Target, the ribosomal silencing factor RsfS from Gammaproteobacteria: MTKLLTAAELKDLALASIEELKAQDITVLDVRGKASFTDFMIVASGTSDRHLKAMSNQIHIDAKAAGNPPLSTEGEDTRNWILVDLGDVIVHLMRPEVREMYEIEKLWRIGGNMRTSNHSA

Starting binder, a 115-residue nanobody: QVQLVESGGGLVQAGGSLRLSCAASGFSVKHFNMYWYRQAPGKEREWVAAILVIEDSTEYADSVKGRFTISRDNAKNTVYLQMNSLKPEDTAVYYCYVFFGGNYWGQGTQVTVSA

In silico complex, binder last:
């Protein structure tokens, strides 16, 4: 299958898709040489589960039209975290409270032993 | 529906080895940091090992460093814990864990190390 977009172009396409729908607090991570399965990760916040789903749908529409249909979409049933896998780009769409926990987990885990009281039900 | 199912536990003599498996469904293990925890009777659940999305970096609790190895097989959607040079203090229920919008734990698998 011939790829129509570079990783950087696909990243810009995904950004445009979510910016059109007013994604909040967008962060782009260049993970080339740091992750084996993708080149860029985009993390953005949404104001509601419907907002997250609308952004996911817009990415699907735009990526498909550009010849790079998403490989998968995960987490729609969580209503608080949708992951869209475009291959060279992974897009995380999160409610703010989930995003806060995600960022705390990364810092807490890497810096020492995890406490079950902080991350267990 | 995220689900984690551990297997591979059992009874082993000190100095022996076991390989634990965590079969995941409802998500792809390559996209998320994956963790092993353990809980001995009467003690708090403690972190054992992690495999991170970035660089497939692995991290270990000091008590298991050099003896345990975490890995994943993305094609099988499975995470492993290879446990070598087992000691009686490794006796515990071992749990697989992921954070994906919520905290998801497997049912656990019992590891018992006899003297």
């Amino acid at each position: 299958m011939t790829k129509l977009l570079t990783a950087a172009e696909l990243k810009d396409l995904a950004l445009a898709s979510i910016e059109e729908l007013k994604a909040q607090d967008i962060t782009v991570l260049d993970v080339r040489g740091k992750a084996s399965f993708t080149d860029f990760m985009i993390v953005a916040s949404g104001t509601s589960d419907r907002h997250l789903k609308a952004m996911s749908n817009q990415i699907h529409i735009d990526a498909k039209a550009a010849g790079n249909p998403p490989l998968s979409t995960e987490g729609e049933d969580t209503r608080n975290w949708i992951l869209v896998d475009l291959g060279d780009v992974i897009v995380h769409l999160m409610r703010p409270e989930v995003r806060e926990m995600y960022e705390i987990e990364k810092l807490w885990r890497i810096g020492g032993n995890m406490r079950t009281s902080n991350h267990s039900a | 529906q995220v689900q984690l199912v551990e297997s591979g536990g059992g009874l082993v003599q000190a100095g022996g080895s076991l390989r634990l498996s965590c079969a995941a469904s409802g998500f792809s293990v390559k996209h998320f940091n994956m963790y092993w925890y353990r809980q001995a009777p009467g003690k708090e659940r403690e972190w054992v090992a992690a495999i991170l999305v970035i660089e497939d970096s692995t991290e270990y609790a000091d008590s298991v460093k050099g003896r345990f190895t975490i890995s994943r097989d993305n094609a099988k959607n499975t995470v492993y814990l290879q446990m070598n040079s087992l000691k009686p203090e490794d006796t515990a229920v071992y749990y697989c864990y992921v954070f994906f919008g919520g905290n998801y734990w497997g049912q656990g698998t019992q590891v018992t190390v006899s003297a």

The site on RsfS included strand residues Met41, Glu74, Trp81, Leu83 and Asp85, loop residues Lys34 and Phe37, and a helical stretch bearing Val98, Met101 and Tyr102. It offered hydrophobic and aromatic surfaces alongside charged groups. Both chains are numbered sequentially, without an antibody numbering scheme. All structures were computer models, and every effect on binding was predicted from them rather than measured. Each variant was made from, and compared with, the best design so far, called the incumbent.

With histidine in place of the binder's Phe99, the first variant's predicted grip on the target was looser. This CDR3 phenylalanine had rested against target Trp81, Val98, Met101 and Tyr102, whereas histidine kept only Tyr102. A smaller, more polar ring probably suited that hydrophobic patch less well.

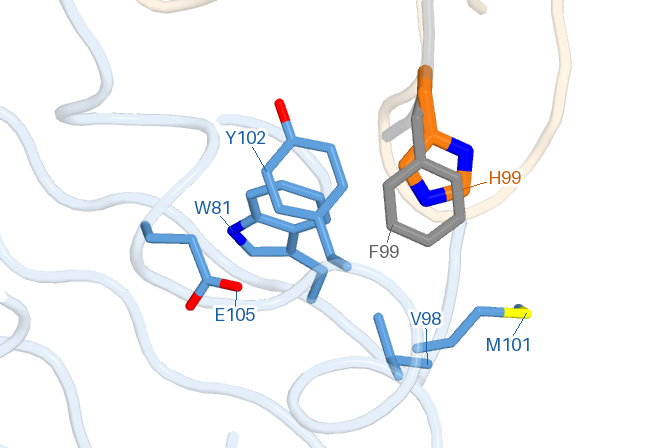
Histidine in place of binder Phe99, with the old side chain gray, the new one orange, and target Trp81, Val98, Met101 and Tyr102 blue. Only one of the repeated predictions is pictured each time, with dashes for its possible hydrogen bonds; the description keeps to bonds found in a majority of the models.

As a result of lysine in place of Tyr35 in CDR1 and leucine in place of Phe100 in CDR3, predicted affinity was lost. Tyr35 had hydrogen-bonded to target Glu105 and packed against it, Arg109 and Met114; lysine found no stable partner. Leucine retained target Trp81 but gave up Glu74 and Gly75. Either loss could have been responsible.

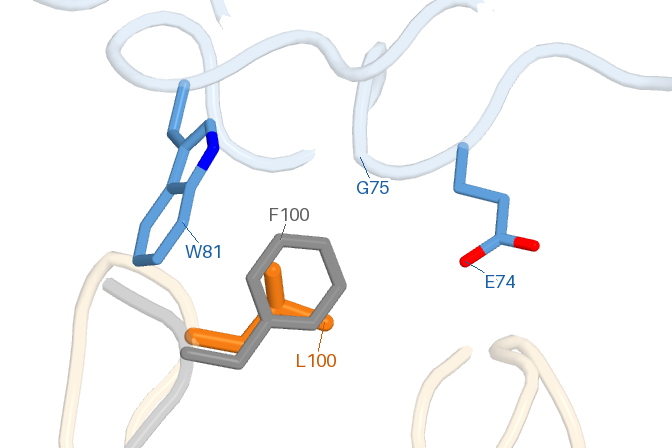
Leucine in place of binder Phe100, with target Glu74, Gly75 and Trp81.

Relative to the incumbent, tyrosine in place of Ser28 in CDR1 and glycine in place of Leu52 in CDR2 made the modelled interaction stronger. Tyrosine kept the backbone hydrogen bond to target Glu74 and traded serine's other bond to it for packing. Leu52 had only grazed target Arg109, and glycine made no lasting contact. The pose also shifted, so neither mutation could be credited alone. Both were carried forward.

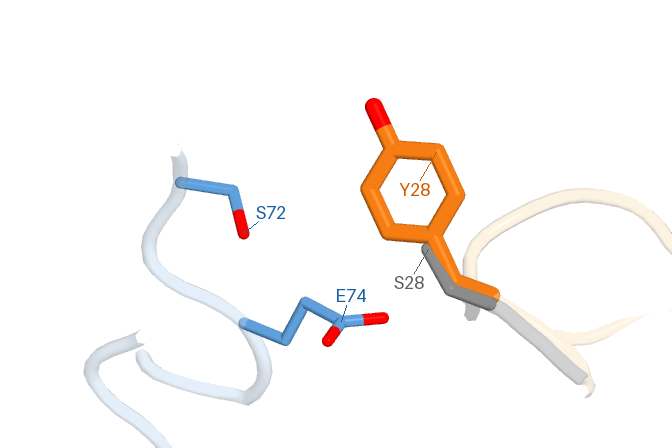
Tyrosine in place of binder Ser28, with target Ser72 and Glu74.

Leucines in place of Asn33 in CDR1 and Phe99 left the nanobody a weaker binder in the model. Position 33, previously unengaged, reached target Leu107 and Met114, and binder Asn103 picked up target Ala121. Leu99, however, held only target Tyr102, as histidine had. That suggested position 99 needed phenylalanine's broad face as well as hydrophobicity.

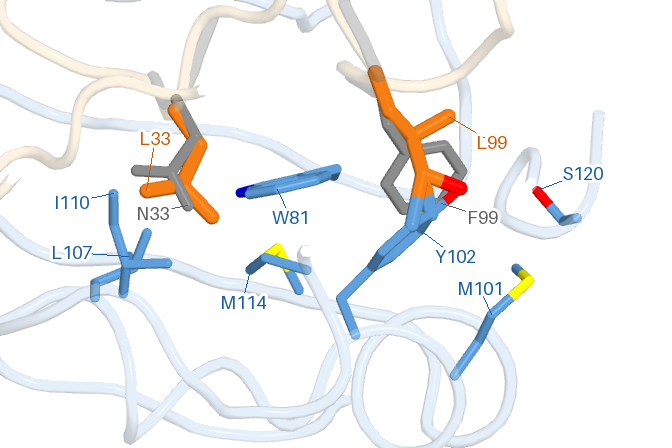
Leucines in place of binder Phe99 and Asn33, with target Trp81, Met101, Tyr102, Leu107 and Met114.

Computed affinity following glycine in place of His31 in CDR1 and methionine in place of Gly52 turned out far lower. His31 had lain against target Phe37, Leu83 and Asp85 while hydrogen-bonding to Glu74 and Asp85. Removing it was a plausible cause, but this variant had no reliable pose, and methionine may have contributed.

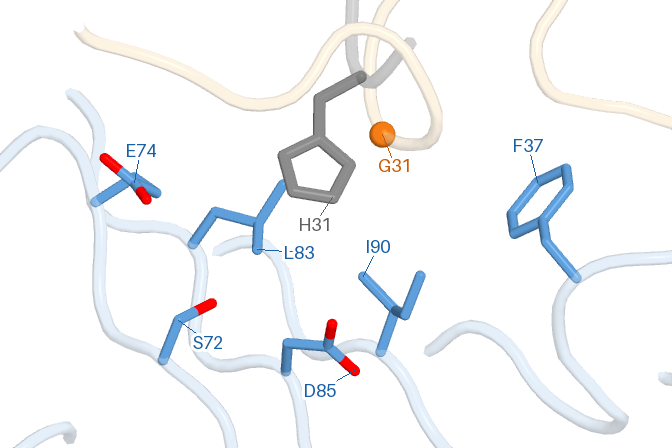
Glycine in place of binder His31, with target Phe37, Glu74, Leu83 and Asp85.

With tryptophan in place of Ile54 and threonine in place of Ser57, both in CDR2, the predicted grip was about the same. Tryptophan met target Val31 and Lys34 just as isoleucine had. Threonine lost serine's hydrogen bond to the backbone of target Arg109 and merely brushed that residue. The extra bulk brought no net advantage, and the incumbent stayed.

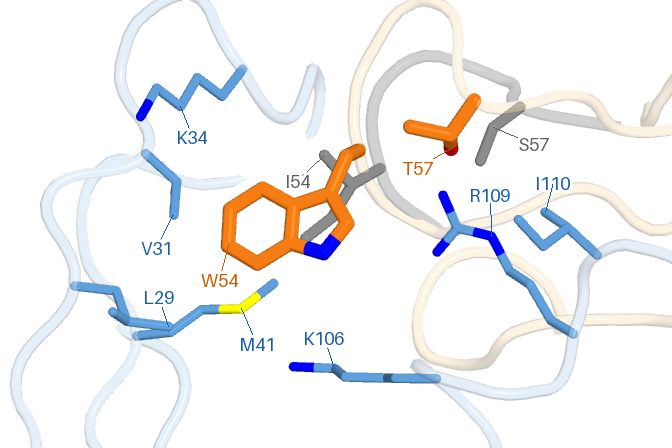
Tryptophan and threonine in place of binder Ile54 and Ser57, with target Val31, Lys34 and Arg109.

With aspartate in place of Asn33 and tyrosine in place of Val53 in CDR2, predicted affinity fell. Aspartate gained a hydrogen bond to target Tyr102, while tyrosine exchanged valine's contact with target Phe37 for Met41 and Leu107. Losing Phe37 or partly burying a charge might have outweighed the gains, but the two effects were not separated.

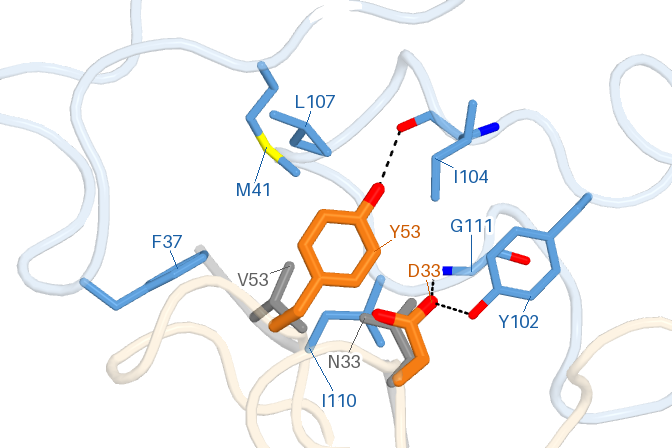
Tyrosine and aspartate in place of binder Val53 and Asn33, with target Phe37, Met41, Tyr102 and Leu107.

Histidine in place of Glu59 in CDR2 made the modelled interaction neither clearly stronger nor weaker. Both side chains leaned on target Met114, so charge seemed to matter little there. New contacts from binder Tyr37 to target His119 and from binder Ala50 to target Met114 brought no evident benefit, and the mutation was not kept.

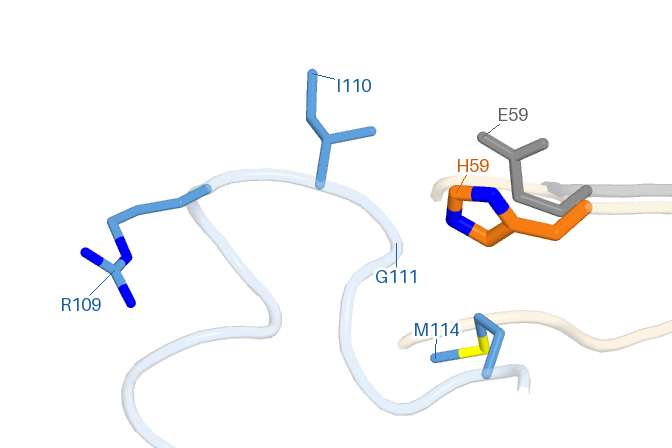
Histidine in place of binder Glu59, with target Arg109, Ile110, Gly111 and Met114.

Lysine in place of Tyr28 and leucine in place of His31 produced a much weaker predicted binder. Lysine hydrogen-bonded to target Ser72 but abandoned Glu74. Leucine preserved the packing against target Phe37 and Leu83, yet could not hydrogen-bond to Glu74 or Asp85. Although binder Tyr35 gained contact with target Met114, both mutations had loosened the hold on the acidic residues, a likely explanation.

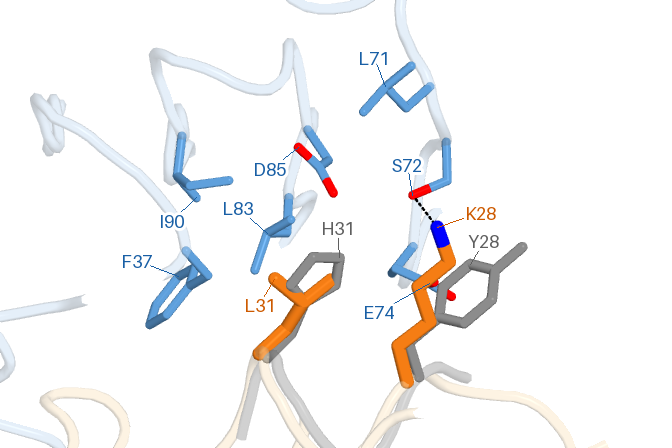
Leucine and lysine in place of binder His31 and Tyr28, with target Phe37, Ser72, Glu74, Leu83 and Asp85.

Computed affinity following asparagine in place of His31 came out lower. Asparagine touched only target Leu83, and a new salt bridge from binder Lys30 to target Asp85 did not compensate. This single mutation isolated position 31, where histidine's value appeared to lie in combining ring packing with hydrogen bonds to both acids.

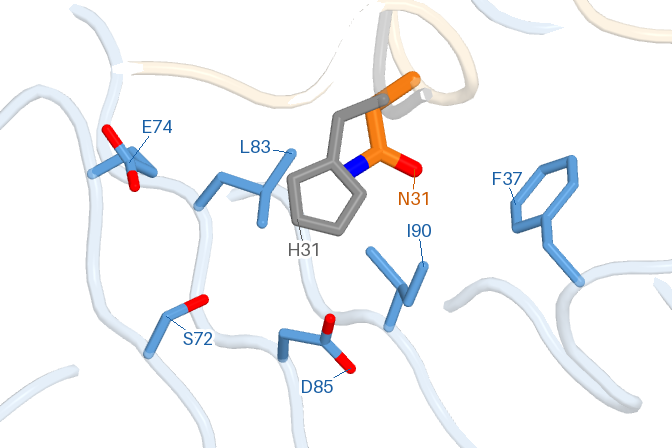
Asparagine in place of binder His31, with target Phe37, Glu74, Leu83 and Asp85.

With arginine in place of Glu55 in CDR2, the predicted grip was far looser. The backbone-to-backbone hydrogen bond and packing with target Lys34 both survived, so the contacts did not explain the drop. Putting a positive charge beside that lysine, where a negative one had been, was a possible cause.

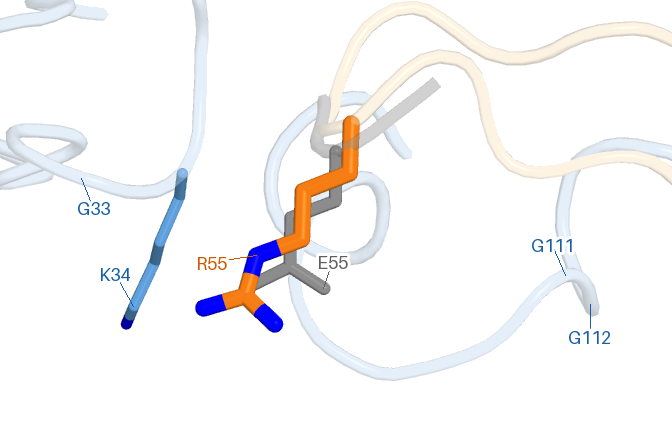
Arginine in place of binder Glu55, with target Gly33 and Lys34.

As a result of aspartate in place of Phe32 in CDR1, modelled affinity declined. Phenylalanine had packed against target Trp81 and Leu83; aspartate only skimmed Trp81 and Lys106, and the pose moved. A carboxylate was probably ill suited to a hydrophobic surface near the target's acidic Glu74.

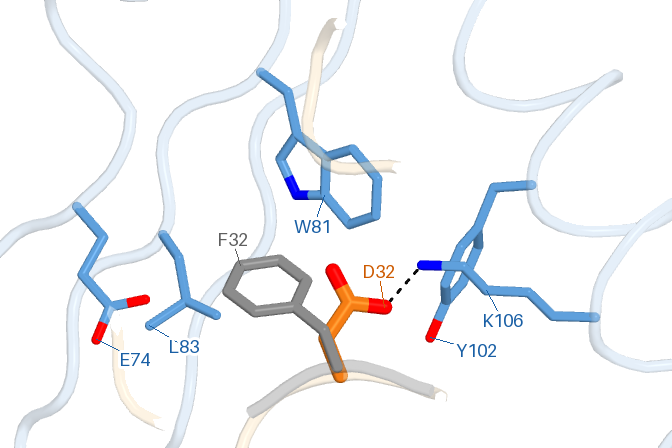
Aspartate in place of binder Phe32, with target Glu74, Trp81, Leu83 and Lys106.

Against the incumbent, proline in place of Phe100 made the predicted interaction weaker. Like leucine earlier, proline kept target Trp81 but lost Glu74 and Gly75. Spanning all three seemed to require the larger aromatic side chain, though proline may also have constrained the loop.

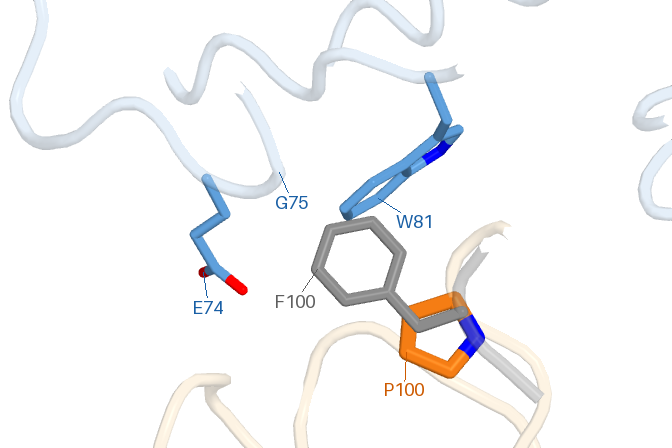
Proline in place of binder Phe100, with target Glu74, Gly75 and Trp81.

Histidine in place of Phe32 gave a stronger predicted binder and was carried forward. It exchanged packing against target Trp81 and Leu83 for a hydrogen bond to Glu74. Binder His31 also gained packing against that glutamate, and binder Tyr37 packed against and hydrogen-bonded to target His119. The old packing was thus dispensable, and histidine probably differed from aspartate in being able to donate a hydrogen bond to the acid.

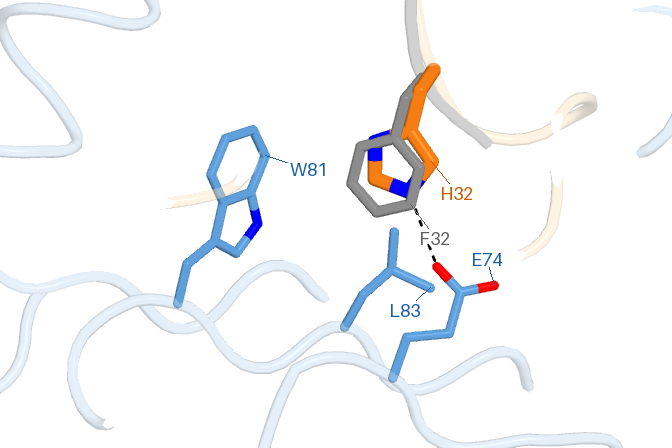
Histidine in place of binder Phe32, with target Glu74, Trp81 and Leu83.

Computed affinity following asparagine in place of Lys30 in CDR1 and methionine in place of Ala50 in CDR2 turned out lower. Lysine's faint contacts with target Phe37 and Asp85 dwindled to Phe37 alone. Methionine reached target Arg109, which alanine had not, but binder Phe99 lost target Tyr102. That disturbance may have mattered more than the new contact.

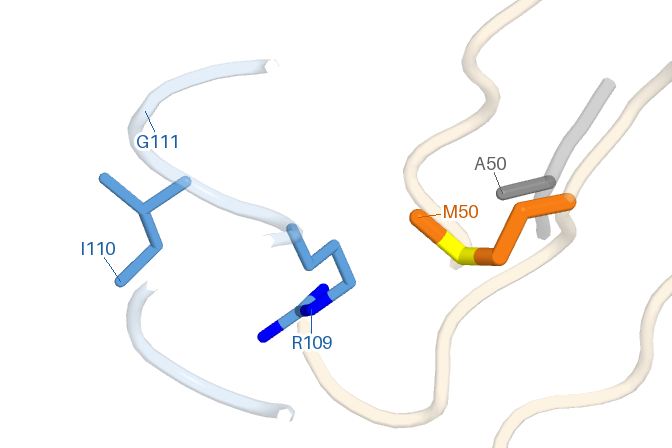
Methionine in place of binder Ala50, with target Arg109, Ile110 and Gly111.

With isoleucine in place of Lys30 and phenylalanine in place of Val53, the predicted grip was tighter, and both mutations joined the incumbent. Isoleucine settled against target Phe37, which lysine had scarcely reached. Phenylalanine, unlike the earlier tyrosine, retained Phe37 while adding target Met41 and Tyr102. Fuller hydrophobic coverage presumably outweighed the loss of binder Ile54's packing with target Lys34 and binder Tyr97's hydrogen bond to target His119, though neither mutation was tested alone.

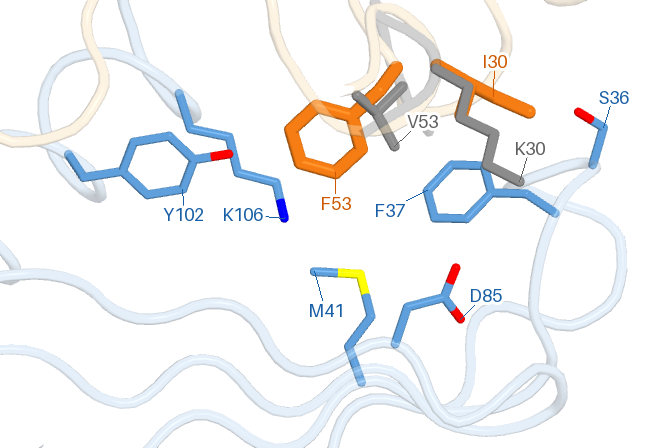
Phenylalanine and isoleucine in place of binder Val53 and Lys30, with target Phe37, Met41, Asp85 and Tyr102.

As a result of glutamine in place of Ile54, predicted affinity dropped sharply. Isoleucine had lightly touched target Val31, Lys34, Ala35 and Met41. Glutamine packed against Lys34 alone, and binder Glu55 lost its packing there. These modest changes hardly accounted for so large a drop, but the earlier tolerance of tryptophan suggested a preference for hydrophobic side chains.

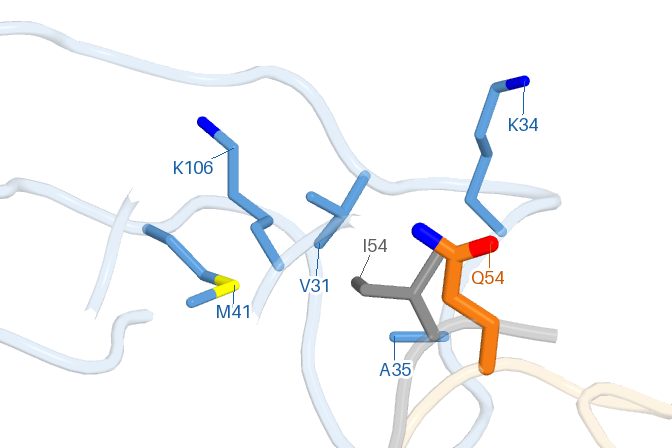
Glutamine in place of binder Ile54, with target Val31, Lys34, Ala35 and Met41.

The best design carried Tyr28, Ile30, His32, Gly52 and Phe53. Its interface was confidently modelled, and it was predicted to bind far better than the starting nanobody.

Final binder: QVQLVESGGGLVQAGGSLRLSCAASGFYVIHHNMYWYRQAPGKEREWVAAIGFIEDSTEYADSVKGRFTISRDNAKNTVYLQMNSLKPEDTAVYYCYVFFGGNYWGQGTQVTVSA

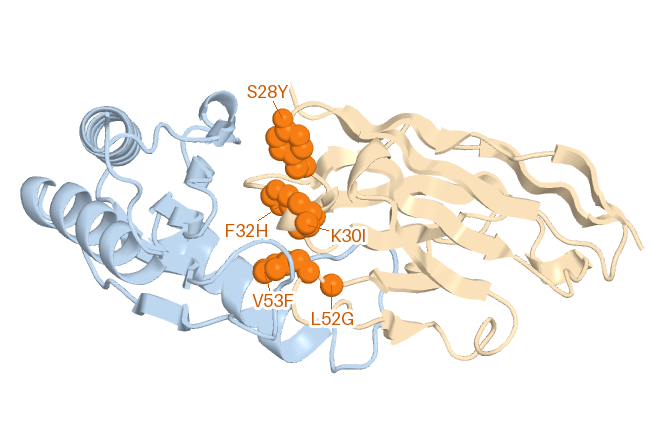
The final complex, with the target pale blue, the binder pale orange and side chains that differ from the start as orange spheres.

The predictions favored a binder that met the target's acids with histidines: His31 bonding to target Glu74 and Asp85, and His32 to Glu74. Binder Tyr28 added packing and a backbone bond to that same glutamate. They favored phenylalanines at binder positions 99 and 100, covering target Trp81 and its neighbors, and hydrophobic side chains at 30 and 53 around target Phe37, although the gains involving 28, 30 and 53 came from paired mutations. Near target Lys34, they preferred a hydrophobic residue at binder position 54 and glutamate at 55. They disfavored replacing binder His31, shrinking either CDR3 phenylalanine, and introducing aspartate at 32, glutamine at 54 or arginine at 55. Extra contacts elsewhere did not make up for weakening these central ones.